A methionine on a β-strand sits at the centre of this site, in contact with aromatic side chains of the starting binder. The target is a secretion system C-terminal sorting domain-containing protein from Flavobacteriales, and the binder is a 73-residue minibinder. All structures and binding effects described here come from computation, not experiment.

Target sequence: MKHFILFISFLIFTLGTASAQSRFDQDKGSISIYPNPTSATFTIKFDNPSKASSVSIYSIIGNEVMSKKLDGSSKMNFNVQGLKKGKYIVRVFNEDGTTETQSLIKN

Starting binder: PDMEEVREKIDELNKNLYQFKTRKEAKKAIRKLFKELGLEYEESDKPGYVRVKVEHDGFYYFFNVYDSEGLNQ

Predicted complex (target, then binder):
Amino acid sequence: MKHFILFISFLIFTLGTASAQSRFDQDKGSISIYPNPTSATFTIKFDNPSKASSVSIYSIIGNEVMSKKLDGSSKMNFNVQGLKKGKYIVRVFNEDGTTETQSLIKN
Amino acid sequence: PDMEEVREKIDELNKNLYQFKTRKEAKKAIRKLFKELGLEYEESDKPGYVRVKVEHDGFYYFFNVYDSEGLNQ
């Protein structure tokens, strides 16, 4: 009898925490970039590649330093050897007009 | 030439903060540099600098060349 009540309490607690952690960012096409920091190249991996239309890289002061039109691939590699050491913003522009951002550290 | 070399050359143009007193001087220096590099480029006028766009290996790279035209008088 006691173990049954404890089991139900544990399940309810687990479901509650799962629910709280299932509160998601509304930006579905989330992106991953790696390695970060990078010394030479990084990869963008797209969760929903058919939506992404272009990528731009900006310096922290807002200057665009690099861009690429996307071809629908789920991954894309960037050569950033030509960028100075520092922090950058990687912005993905989607066909629906939404954007996604990640910071990049160039060593 | 790779884009790291281009970046180094652009940095040399910007080494002295007020080297280019006019926009025209900055554009002349850019034209000379890219002729020497053998690279095509596109330029745009921005407040305080010329923006240079270079296509390389399917990517666009952007560089700024600063001038002091707005600081004269």

The binder's third strand pairs with the target strand that carries this methionine, Met66. Its first helix lies against the target loop containing Gly82 and Lys84. Each mutant is compared with the parent sequence, meaning the best design up to that point, and only a mutant that ranks higher passes on its mutations.

## Tyr61→Leu

Tyr61→Leu, in the binder's third strand, gives a predicted loss. The tyrosine rests against target Met66, whereas leucine only grazes Met66 and Val65. Binder Arg7 picks up a contact with target Leu83, but this does not compensate. A broad ring probably covers the methionine better than a short, branched side chain does.

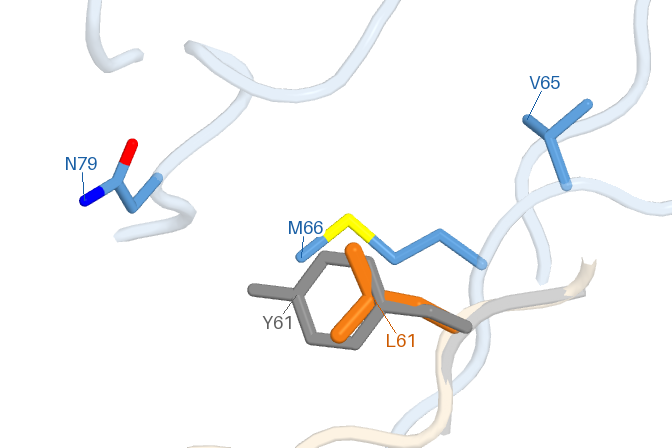
Tyr61→Leu, with the old side chain in gray, the new one in orange, and target Val65, Met66 and Asn79 in blue. In every panel, a dashed line is a polar contact in that particular model; a bond that most other predictions lack is treated as absent in the text.

## Asp11→Glu/Phe62→Pro

The Asp11→Glu/Phe62→Pro mutant ranks far lower. In the parent sequence, Asp11 on the first helix forms a salt bridge with target Lys84. Phe62 on the third strand lies across target Glu64, Val65 and Met66, with a backbone hydrogen bond to Val65. The mutant cannot be placed reliably on the target. Proline lacks the amide hydrogen used in strand pairing, which makes it a plausible cause, but neither mutation is tested alone.

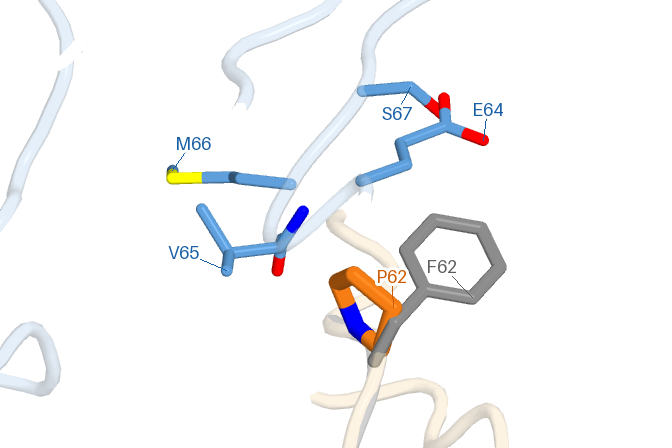
Phe62→Pro, overlaid on the parent's pose beside target Glu64, Val65, Met66 and Ser67.

## Glu4→Lys

Glu4→Lys, near the start of the binder's first helix, brings a predicted gain and is carried forward. Glutamate only brushes target Gln81 and Gly82, while lysine settles against Gly82. Its longer hydrocarbon stem may fit better against this glycine, though the charge reversal could also contribute.

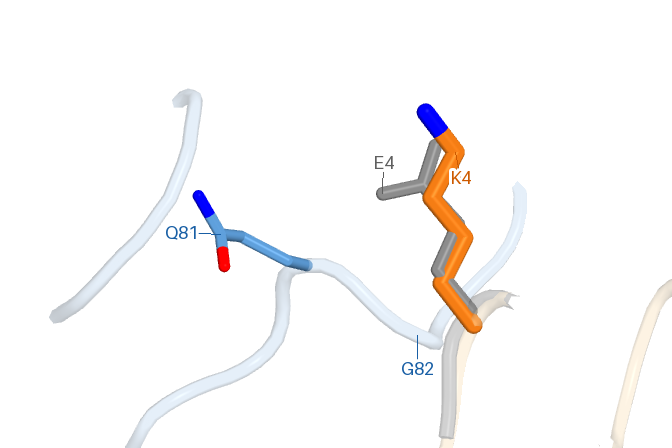
Glu4→Lys near target Gln81 and Gly82.

## Lys4→Ser/Tyr60→Gln

Together, Lys4→Ser/Tyr60→Gln rank lower. Serine trades the lysine's packing for a hydrogen bond to the backbone of target Gly82. On the binder's third strand, Gln60 keeps the backbone pairing with target Ser67 and adds another hydrogen bond to it. Exposed hydrogen bonds compete with water, so these may be worth less than what either original side chain provides.

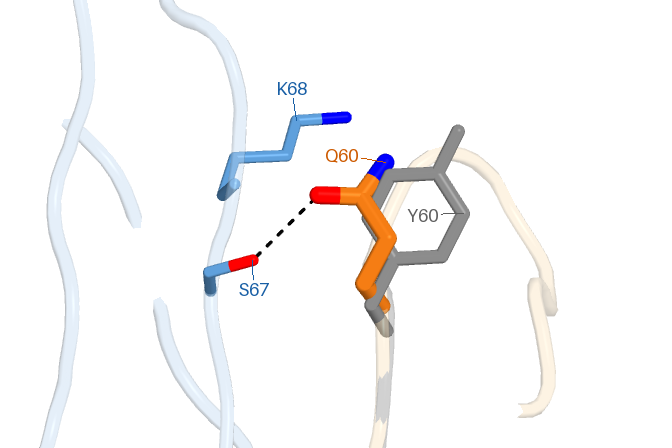
Tyr60→Gln beside target Ser67 and Lys68.

## Gly58→Tyr

A large predicted loss follows Gly58→Tyr. This glycine sits in the loop leading into the binder's third strand, where its backbone hydrogen-bonds to target Lys68. With tyrosine, no dependable binding arrangement emerges. The loop may need a backbone shape that only glycine adopts easily, or it may lack room for a ring.

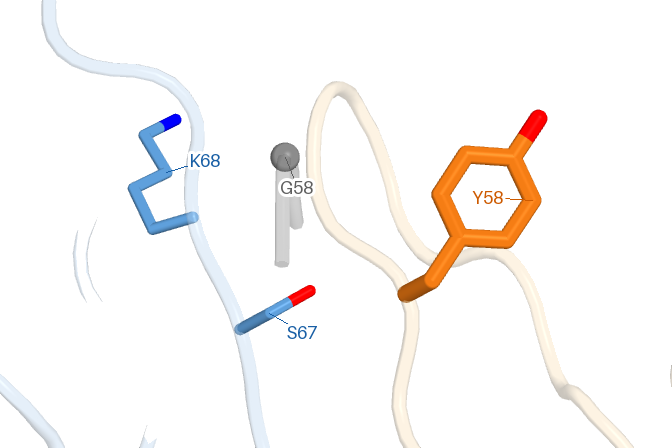
Gly58→Tyr, superimposed on the parent's pose with target Ser67 and Lys68.

## Asp11→Pro

With Asp11→Pro, the binder ranks far lower. The mutation removes the carboxylate that pairs with target Lys84, and the binder's placement becomes uncertain. Proline also tends to break helices, so the loss could reflect a distorted first helix as well as the missing salt bridge.

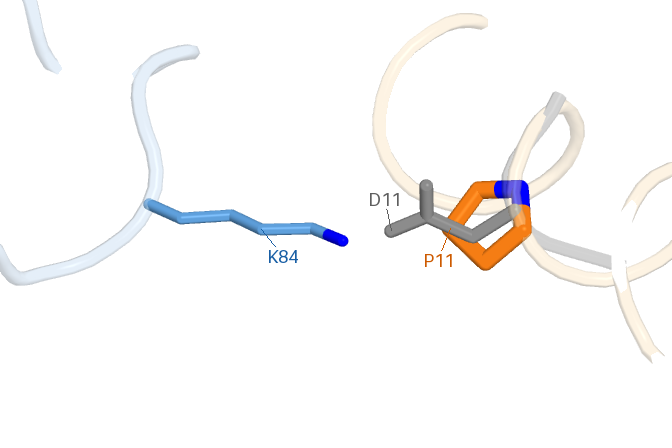
Asp11→Pro, laid onto the parent's pose opposite target Lys84.

## Arg7→Gln

Arg7→Gln ranks higher and enters the parent sequence. The arginine, on the binder's first helix, hydrogen-bonds to the backbone of target Gly82, but it also lies against Lys84, bringing like charges together. Glutamine gives up the hydrogen bond and keeps the Lys84 contact. Relief of that repulsion seems to outweigh the lost bond.

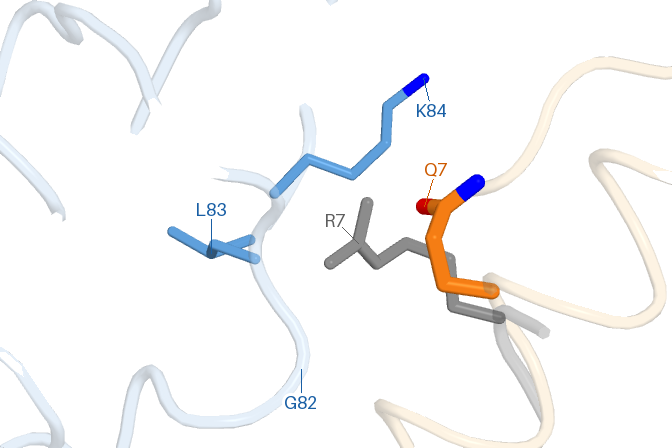
Arg7→Gln alongside target Gly82, Leu83 and Lys84.

## Asp11→Glu/Asn64→Ser

Asp11→Glu/Asn64→Ser produces a large predicted loss. Beforehand, binder Asp11 pairs with target Lys84, and Asn64 on the third strand lightly touches target Asn63. Afterwards, the complex is poorly defined. Glutamate keeps the charge, but its extra length may spoil the salt bridge's geometry. An effect of the serine cannot be excluded.

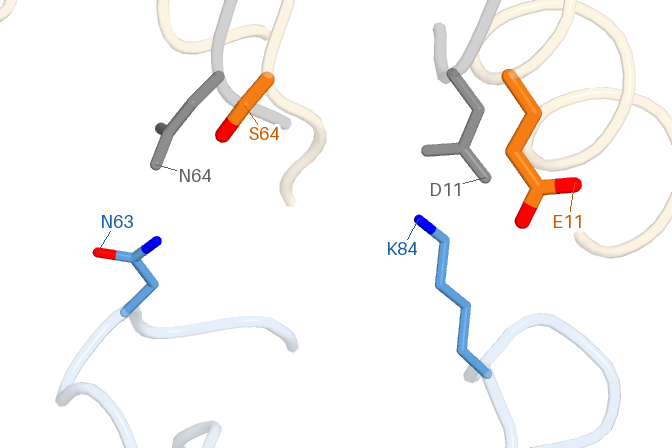
Asp11→Glu/Asn64→Ser with target Asn63 and Lys84.

## Asp11→Trp

The Asp11→Trp mutant ranks far below the parent sequence. A bulky, neutral ring cannot replace the salt bridge to target Lys84, and the binder finds no convincing position. Together with the other mutants at this position, this suggests a need for a small, acidic side chain.

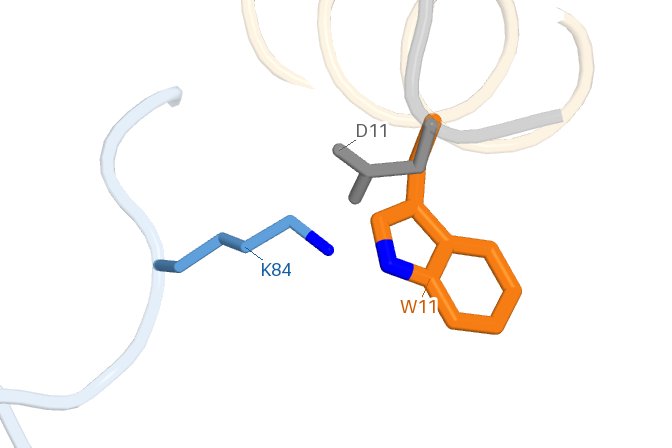
Asp11→Trp next to target Lys84.

## Lys4→Arg/Tyr66→Phe

For Lys4→Arg/Tyr66→Phe, the predicted loss is large. In the current parent sequence, Lys4 only skims target Gln81 and Gly82, while arginine leans more fully on Gln81. Binder Tyr66, on the third strand, has a slight contact with target Asn63 that phenylalanine does not sustain. The missing hydroxyl may matter, but such small contact changes do not explain the size of the loss.

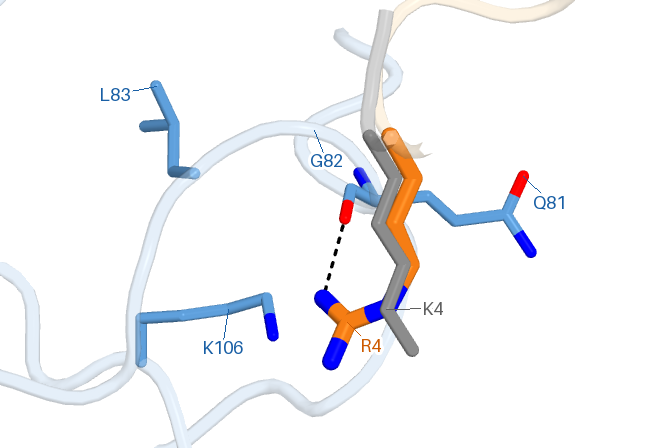
Lys4→Arg with target Gln81, Gly82, Leu83 and Lys106.

## Tyr60→Trp

Tyr60→Trp ranks lower. The binder keeps its backbone hydrogen bond with target Ser67, and the larger ring adds packing against Ser67 and Lys69. These contacts leave the loss unexplained, and they show that covering more of the target need not improve a design.

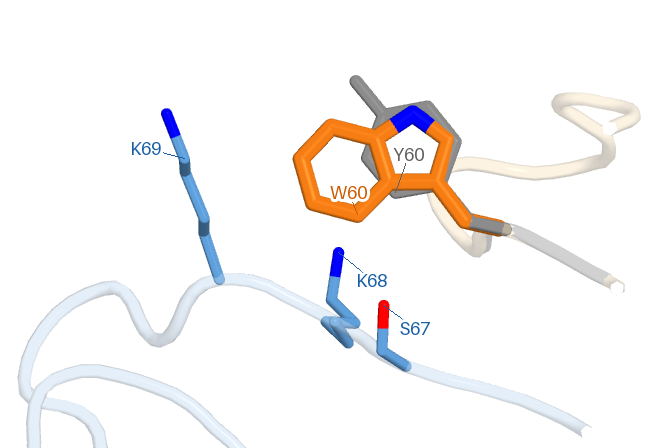
Tyr60→Trp beside target Ser67, Lys68 and Lys69.

## Phe59→Leu

Phe59→Leu causes a large predicted loss. From the binder's third strand, the phenylalanine nestles among target Met66, Lys68 and Phe78, reaching across two target strands. The leucine mutant has no reliably modelled complex. Hydrophobicity alone appears insufficient here, and the ring's reach and flat shape probably matter.

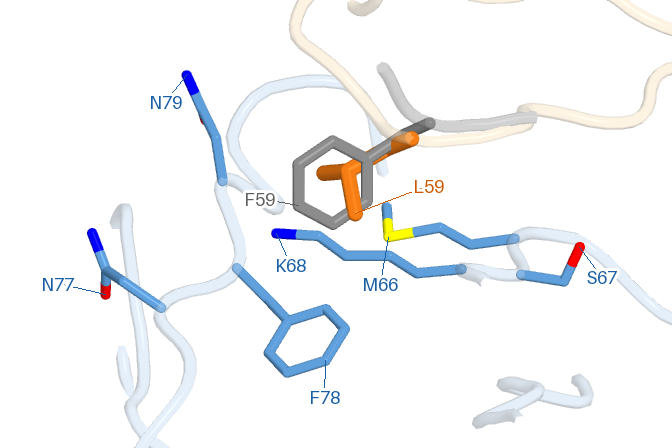
Phe59→Leu amid target residues including Met66, Lys68 and Phe78.

## Met3→Asp

Met3→Asp drops the binder far down the ranking. The methionine, at the start of the first helix, makes only glancing contact with target Gly82, yet with aspartate the binding mode is unresolved. That contact is too slight to explain the result. Perhaps a charged group is poorly tolerated in this spot.

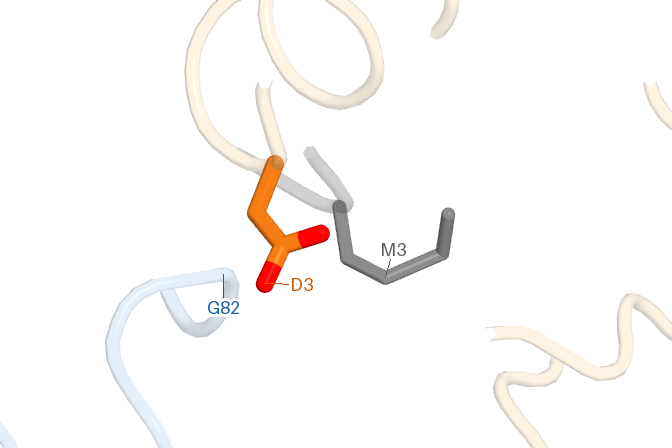
Met3→Asp, overlaid on the parent's pose near target Gly82.

## Met3→Phe/Asp67→Thr

Met3→Phe/Asp67→Thr yields a predicted gain, and both mutations join the parent sequence. Phenylalanine, like methionine, just brushes target Gly82. Binder position 67, in a loop, has no lasting target contact as either residue. The contacts do not account for the gain, which could come from either mutation or both.

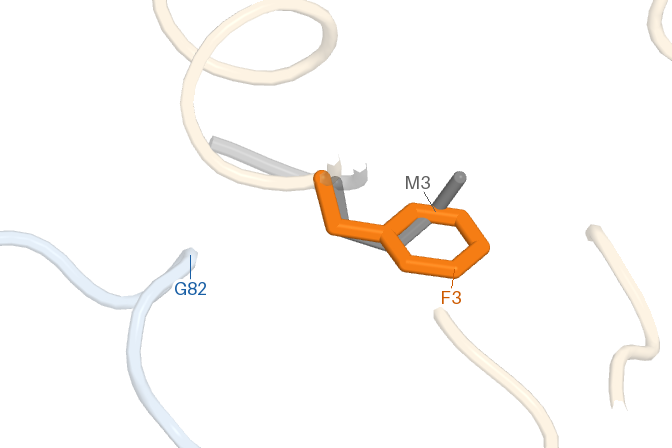
Met3→Phe near target Gly82.

## Phe3→His

The Phe3→His mutant ranks far lower. The light contact with target Gly82 gives way to an uncertain placement of the whole binder. Histidine is aromatic but polar. Since methionine and phenylalanine are tolerated here while aspartate and histidine are not, hydrophobic character is the likely requirement.

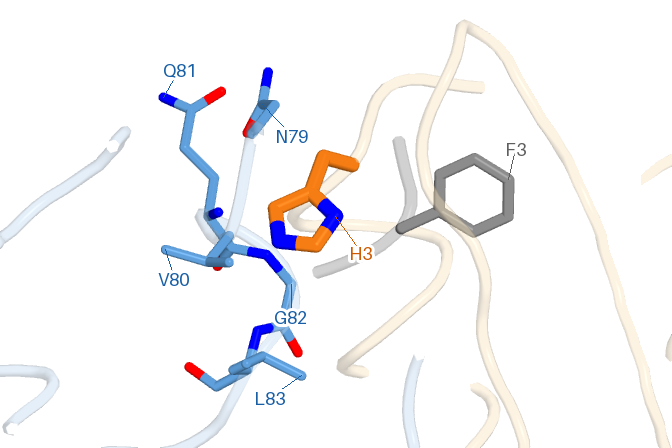
Phe3→His, superimposed on the parent's pose beside target residues Asn79 to Leu83.

## Gln7→Glu/Tyr60→Glu

Gln7→Glu/Tyr60→Glu results in a large predicted loss. Binder Glu7 stays against target Lys84 and gains a salt bridge to it. Binder Glu60 retains its backbone pairing with target Ser67 and adds a hydrogen bond. These favorable-looking contacts do not explain the outcome. Glu7 might repel binder Asp11, one helical turn away, or glutamate might support the third strand less well than tyrosine.

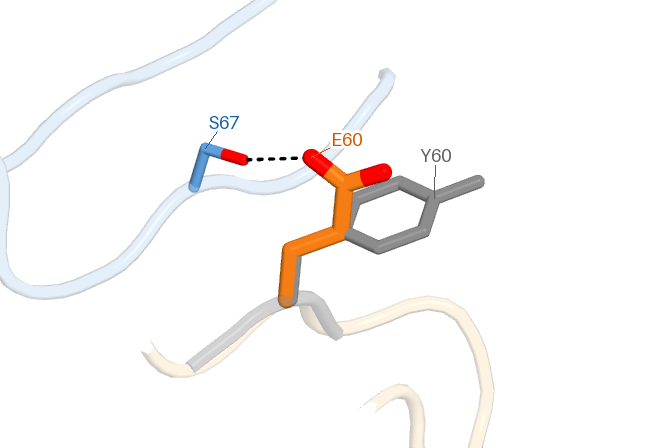
Tyr60→Glu beside target Ser67.

## The resulting design

The best design carries Met3→Phe/Glu4→Lys/Arg7→Gln/Asp67→Thr. It ranks far higher than the starting binder, and its interface is predicted with confidence.

Final sequence: PDFKEVQEKIDELNKNLYQFKTRKEAKKAIRKLFKELGLEYEESDKPGYVRVKVEHDGFYYFFNVYTSEGLNQ

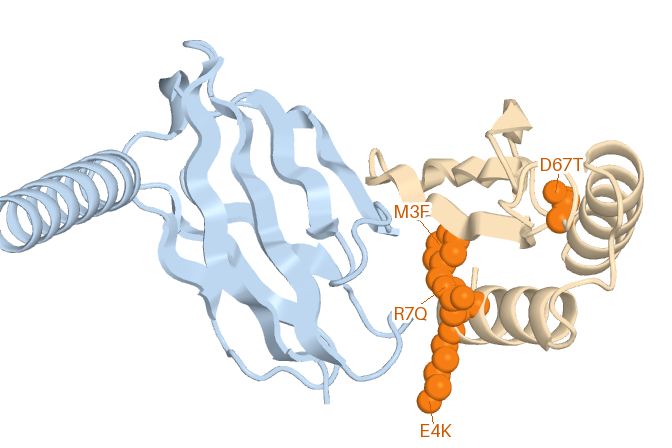
The whole final complex, with the target in pale blue, the binder in pale orange, and side chains that differ from the start as orange spheres.

## What this target wants

The predictions favor an aromatic binder strand whose backbone pairs with target Ser67 and Val65 through positions 60 and 62. Binder Phe59, Tyr61 and Phe62 gather around target Met66, and leucine is a poorer substitute at 61 and especially at 59. Glycine is preferred to tyrosine at 58, and no mutant that replaces Tyr60 ranks higher. In the final model, binder Arg51 also forms a salt bridge with target Glu64, and binder Tyr66 hydrogen-bonds to target Asn63, though neither contribution is tested in isolation.

On the binder's first helix, the predictions favor Asp11 as the partner for target Lys84, neutral glutamine over arginine at 7, lysine at 4 and a hydrophobic residue at 3. They argue against proline in the contacting helix and probably in the paired strand, against polar residues at 3, and against trading existing side chains merely to add hydrogen bonds or salt bridges.